# Mutating an antibody Fv against a Bacteroidota oxidoreductase

The starting design was an antibody Fv modelled against an SDR family NAD(P)-dependent oxidoreductase from Bacteroidota, possibly just one domain of it.

Target sequence: MKNVLVTGANKGIGFEVAKQLAELGYFVFLGCRDLKKGLEAVDSLKELDILNVEALKIDVSDLASVREAASVLTSKIEVLDVLINAGSLESR

Starting Fv: VH: EVQLVESGGGLVQPGGSLRLSCSASGFTFSNYSMHWVRQVPGKGLVWISFTSHLGDNTAYADSVRGRFIISRDNAKNTLYLEMNNLRGEDTAVYYCARLAGSFNDWGQGTLVTVSS VL: DIQLTQSPDSLAVSLGERATINCKSSQSLLYNFSSYSVLNWYQQRPGQPPRLLIHWASFRASGVPDRFSGSGFGTDFTLTITSLQAEDVAIYYCQQGLNNSATFGQGTKLEIK

Numbering runs sequentially along each chain, not by an antibody scheme. The Fv straddled the target helix running from L35 to L48 and the loop and strand after it. The heavy chain covered target E47, L48 and D49, with CDR-H3 against E40, D43 and S44. Light-chain CDR-L2 lay over target L35, K36 and L39, while CDR-L1 reached toward L51, V53 and E54.

All structures were computed, and each effect came from comparing predicted interfaces, not from measurement. Each candidate was built on and compared with the best design so far, the template.

## 1. Light-chain Y31F, N32F and F59Y

With light-chain Y31F, N32F and F59Y, the predicted strength of binding shrank sharply. The candidate could not be placed reliably. Light-chain Y31 and N32 had hydrogen-bonded to the target backbone at L51, which phenylalanine side chains cannot do, but no single mutation could be blamed.

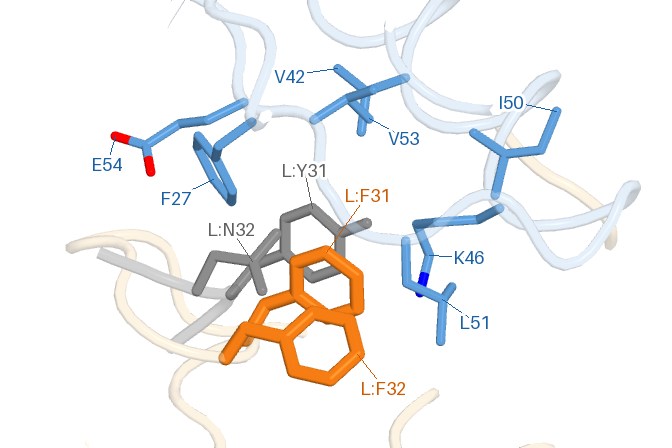
Light-chain Y31F and N32F laid onto the earlier pose near target V42, K46, L51 and V53, with old side chains gray, new ones orange and target residues blue. The close-ups each come from a single predicted structure, whose polar contacts are dashed; the text counts only contacts that most of the models share.

## 2. Heavy-chain H53S

The computed verdict on heavy-chain H53S was a large loss. This CDR-H2 histidine had rested against target L48 and hydrogen-bonded to D49 and the E47 backbone. Serine, probably too short to do the same, left no dependable pose.

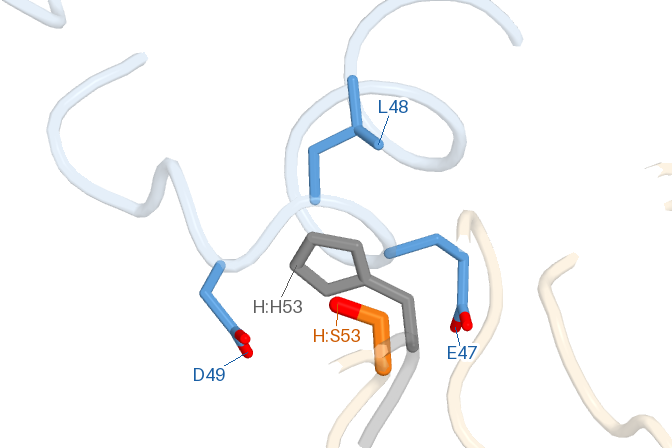
Heavy-chain H53S beside target E47, L48 and D49.

## 3. Heavy-chain N57R

Carrying heavy-chain N57R, the Fv was predicted to bind more readily. The CDR-H2 asparagine had made no lasting contact, whereas arginine formed a salt bridge with target D49, presumably helped by its reach and positive charge. This candidate became the template.

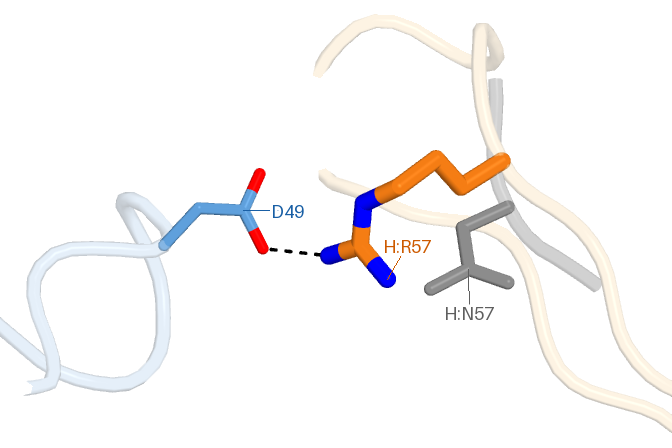
Heavy-chain N57R with target D49.

## 4. Light-chain N32G

With light-chain N32G, the modelled Fv bound about as tightly as the template. Glycine gave up the asparagine's packing on target F27 and its hydrogen bonds to the L51 and V53 backbone, and neighbouring light-chain F33 let go of F27 and E54. These contacts were apparently dispensable. The template stayed unchanged.

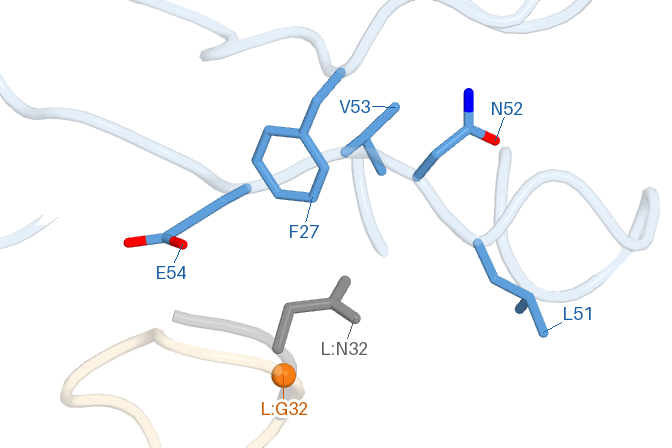
Light-chain N32G near target F27, L51, V53 and E54.

## 5. Heavy-chain Y32R

Heavy-chain Y32R made no real difference to predicted binding. In CDR-H1, arginine lay against target E47 as tyrosine had. Heavy-chain R98 gained a salt bridge to E47 while heavy-chain S33 lost a hydrogen bond to it, perhaps an even trade. The mutation was not kept.

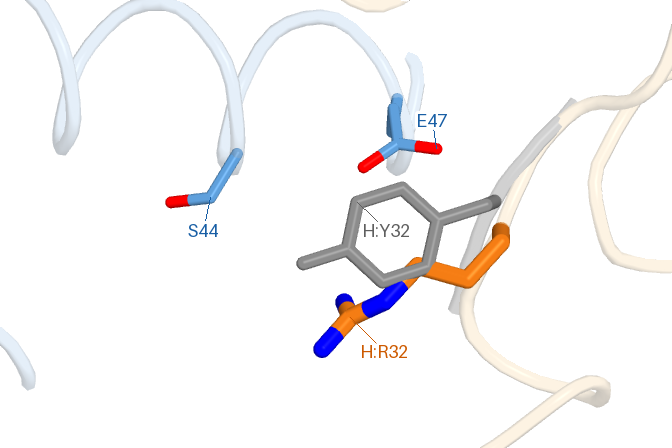
Heavy-chain Y32R beside target S44 and E47.

## 6. Heavy-chain S52K with light-chain N32G and S35D

With heavy-chain S52K and light-chain N32G and S35D, predicted binding strength grew. The CDR-H2 serine had only grazed target D49, but lysine formed a salt bridge with it. Light-chain G32 again shed the asparagine's contacts, and D35, like the serine before it, merely brushed target K76.

The lysine was the likeliest contributor, though it was never tested alone. All three mutations entered the template.

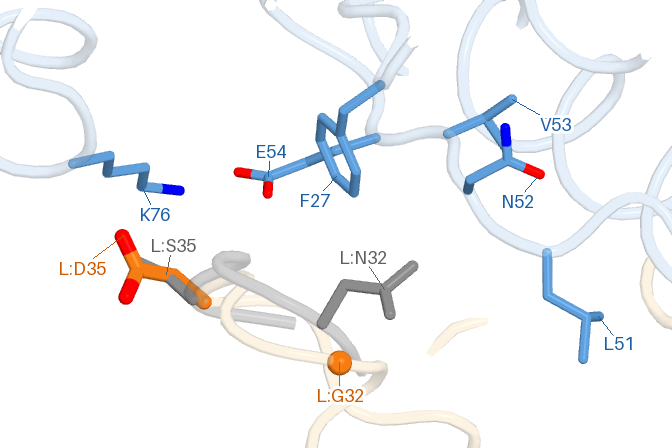
Light-chain N32G and S35D near target F27, L51, E54 and K76.

## 7. Heavy-chain H53E

For heavy-chain H53E, the prediction was a severe loss. Glutamate surrendered histidine's packing on target L48 and its hydrogen bond to the E47 backbone, and heavy-chain N31 also left L48. A negative charge probably sat badly near target E47 and D49. Since neutral serine had also fared poorly, the ring itself seemed to matter.

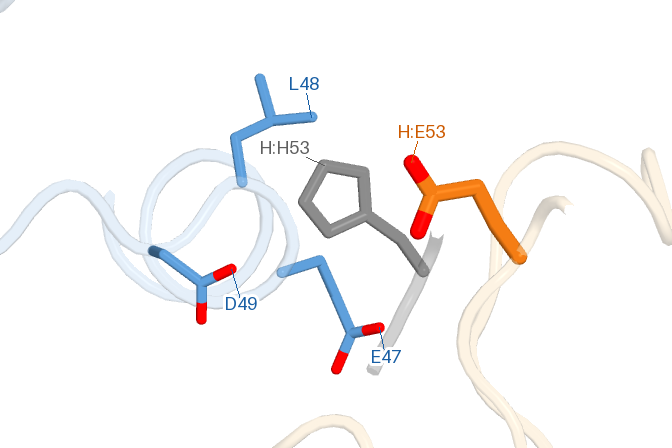
Heavy-chain H53E near target E47, L48 and D49.

## 8. Light-chain D35E

The light-chain D35E candidate was expected to bind much as before. The longer CDR-L1 side chain turned a glancing contact with target K76 into a salt bridge, but also came close to target E54. Attraction and repulsion may have cancelled, and the template kept aspartate.

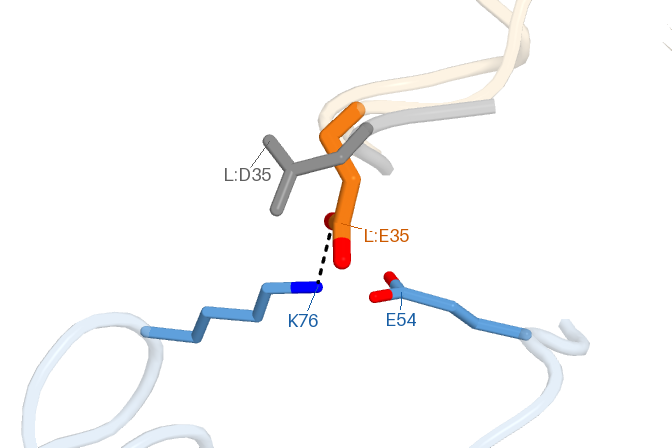
Light-chain D35E with target E54 and K76.

## 9. Light-chain F59D

Light-chain F59D left the Fv binding far more loosely in the model. The CDR-L2 phenylalanine had covered target L35, K36 and L39. Aspartate lost L35 and formed no salt bridge with K36. This patch of leucines and lysine methylenes seemed to need a hydrophobic cover more than a countercharge.

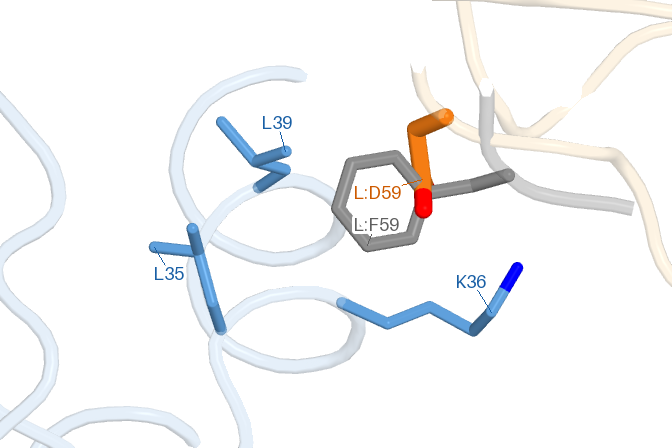
Light-chain F59D against target L35, K36 and L39.

## 10. Light-chain Y36W

Light-chain Y36W made predicted binding worse. Tryptophan met target L35 and L39 from CDR-L1 just as tyrosine had, and the heavy chain even gained hydrogen bonds to E47. The contacts did not explain the decline.

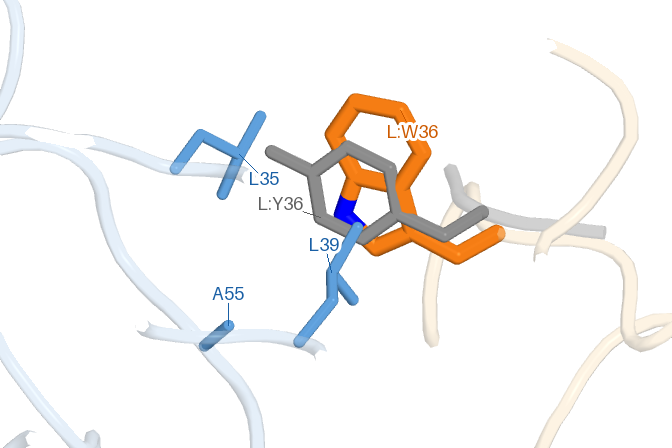
Light-chain Y36W beside target L35, L39 and A55.

## 11. Heavy-chain Y32F and F103Y with light-chain Y31F

With heavy-chain Y32F and F103Y and light-chain Y31F, computed binding strength fell steeply. The Fv moved to a different site. Heavy-chain F32 went from target E47 to V72 and S75, heavy-chain Y103 from E40 and D43 to E68 and S71, and light-chain F31 from around V42 and K46 to residues between L73 and V79.

Each mutation only added or removed a hydroxyl. That of light-chain Y31 had bonded to the target L51 backbone, making its removal a suspect, though an unproven one.

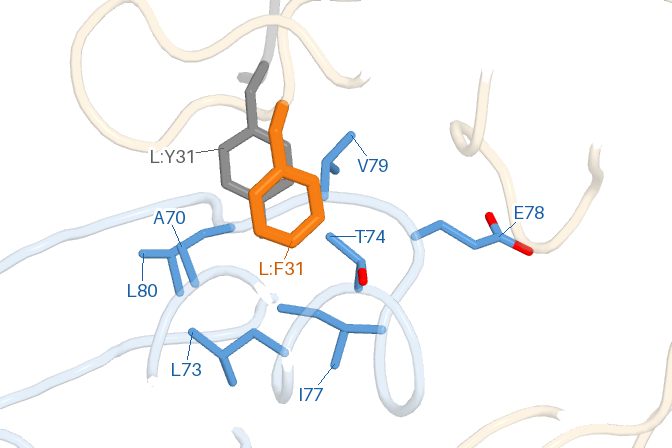
Light-chain Y31F, with the old binder laid onto the new pose, near target L73, T74, I77, E78 and V79.

## 12. Heavy-chain S102N with light-chain F59G and L98W

The prediction for heavy-chain S102N with light-chain F59G and L98W was a major loss. No trustworthy pose emerged. Heavy-chain S102 had hydrogen-bonded to target D43, and light-chain L98 had only skimmed K46. Stripping the light-chain F59 ring from target L35 and L39 plausibly hurt, as with F59D, but the effects could not be separated.

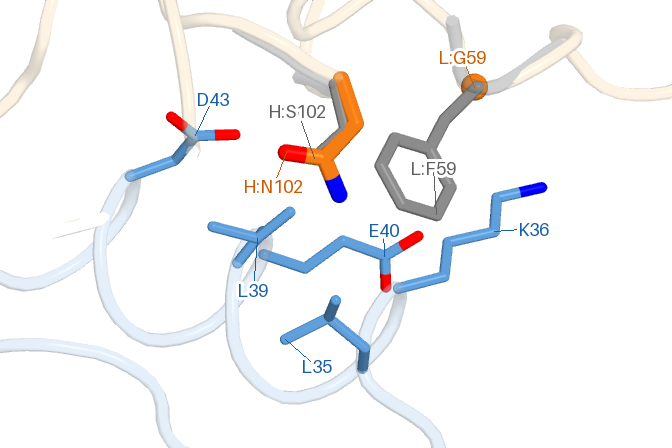
Heavy-chain S102N and light-chain F59G laid onto the earlier pose near target L35, K36, L39, E40 and D43.

## 13. Light-chain H55F

With light-chain H55F, the Fv was expected to bind more readily. At this framework position beside CDR-L2, histidine had touched target K36, and phenylalanine extended the contact to E40. The less polar ring probably suited the aliphatic stems of those side chains, outweighing a lost hydrogen bond between heavy-chain S102 and target D43. This candidate became the template.

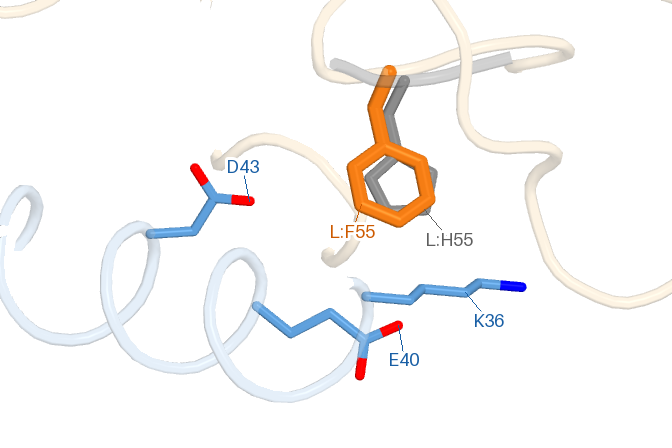
Light-chain H55F with target K36, E40 and D43.

## 14. Heavy-chain Y32N and K52W with light-chain R60E

Given heavy-chain Y32N and K52W and light-chain R60E, the modelled Fv bound more loosely. Tryptophan lay against target D49 without lysine's salt bridge or its hydrogen bond to the K46 backbone, and heavy-chain N32 scarcely reached E47. Light-chain E60 kept its backbone hydrogen bond to target K36. The heavy-chain losses were the likelier cause, though neither was isolated.

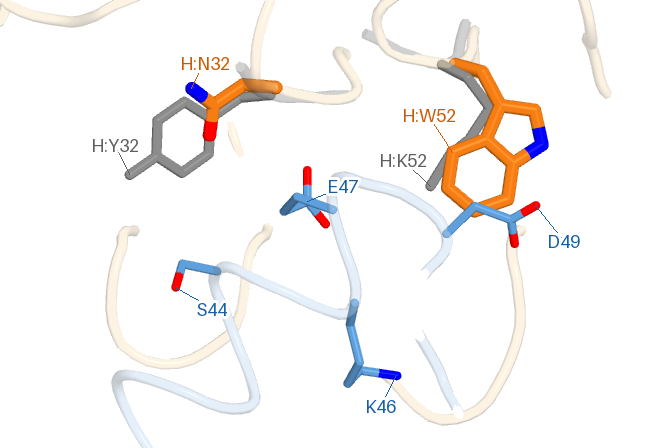
Heavy-chain K52W and Y32N near target K46, E47 and D49.

## 15. Heavy-chain R57D and G101D with light-chain Y36V

Heavy-chain R57D and G101D with light-chain Y36V made predicted binding far worse. Heavy-chain D57 forfeited the salt bridge to target D49. Heavy-chain D101 paired with target K46 but sat near the like charge of D43, and light-chain V36 held L39 while losing L35. Any of these could have contributed.

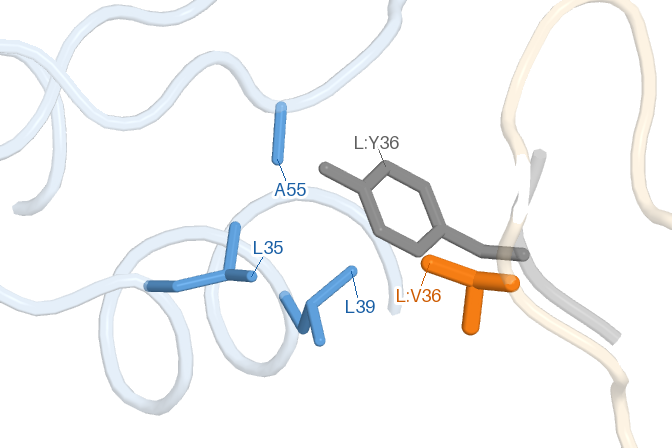
Light-chain Y36V near target L35, L39 and A55.

## 16. Heavy-chain A100F with light-chain Y31G and R60K

With heavy-chain A100F and light-chain Y31G and R60K, expected binding strength dropped greatly. The model found no convincing placement. Phenylalanine may have crowded target E47, where alanine had fitted, and glycine removed the tyrosine that met V42, K46 and L51. Light-chain R60 had bonded to target K36 through its backbone, making R60K a less obvious suspect.

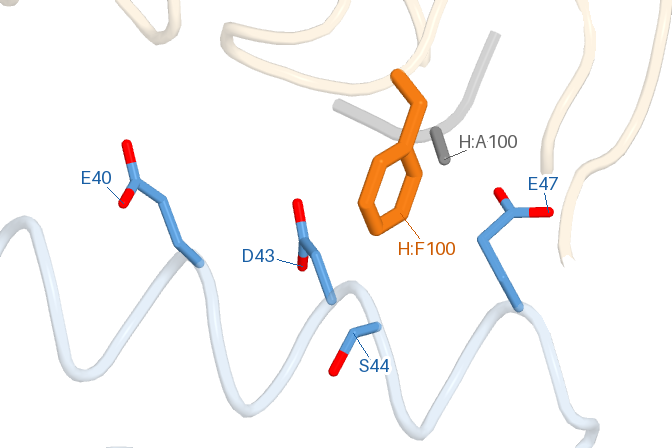
Heavy-chain A100F near target E40, D43, S44 and E47.

## 17. Heavy-chain G101Y

Heavy-chain G101Y was computed to be a large loss. The CDR-H3 glycine had hardly met target D43, whereas tyrosine pressed against D43 and K46 and hydrogen-bonded to the latter. However, light-chain G97 lost its backbone hydrogen bond to K46. Despite its new contacts, the side chain probably intruded on space that was better left open.

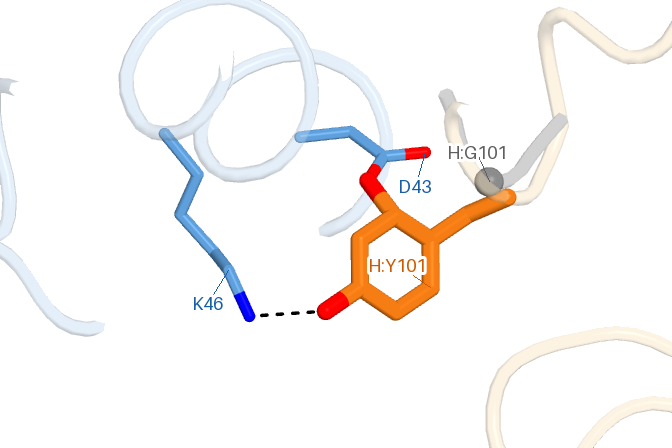
Heavy-chain G101Y against target D43 and K46.

## 18. Light-chain Y36P

Carrying light-chain Y36P, the Fv was predicted to bind less readily. Proline abandoned target L35 and L39, and new contacts from light-chain F33 to F27, F29 and E54 apparently did not compensate. Since tryptophan had also scored below it, tyrosine seemed to offer a particular fit beyond mere bulk.

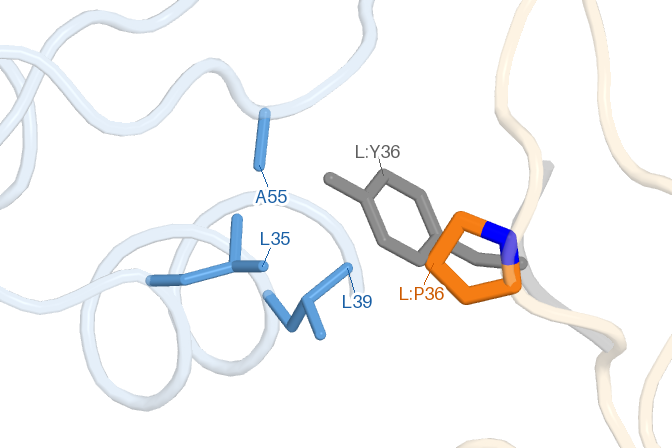
Light-chain Y36P near target L35, L39 and A55.

## The final design and what the target wants

Candidate 13 was the best overall, carrying heavy-chain S52K and N57R and light-chain N32G, S35D and H55F. Its interface was modelled with confidence, and its predicted binding was far better than that of the starting design.

Final Fv: VH: EVQLVESGGGLVQPGGSLRLSCSASGFTFSNYSMHWVRQVPGKGLVWISFTKHLGDRTAYADSVRGRFIISRDNAKNTLYLEMNNLRGEDTAVYYCARLAGSFNDWGQGTLVTVSS VL: DIQLTQSPDSLAVSLGERATINCKSSQSLLYGFSDYSVLNWYQQRPGQPPRLLIFWASFRASGVPDRFSGSGFGTDFTLTITSLQAEDVAIYYCQQGLNNSATFGQGTKLEIK

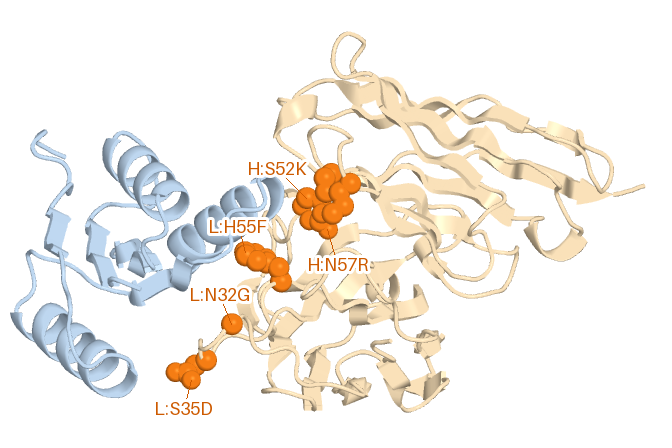
The final complex, with the target pale blue, the Fv pale orange and side chains that differ from the start as orange spheres.

At the acidic end of the target helix, the predictions favored long, positive side chains reaching D49 from heavy-chain position 57 and probably 52. They also favored histidine at heavy-chain 53, against target L48 and the E47 backbone. At the other end, around target L35, K36, L39 and E40, they favored aromatic cover from light-chain Y36, F55 and F59, alongside the unvaried W56.

Light-chain Y31 looked worth keeping, although it was only ever changed with other residues. Light-chain 32 tolerated glycine, light-chain 35 either acid, and heavy-chain 32 arginine. The predictions argued against acids at heavy-chain 53 or light-chain 59, against tryptophan or proline at light-chain 36, and against bulk at heavy-chain 101, where glycine left room beside target D43 and K46.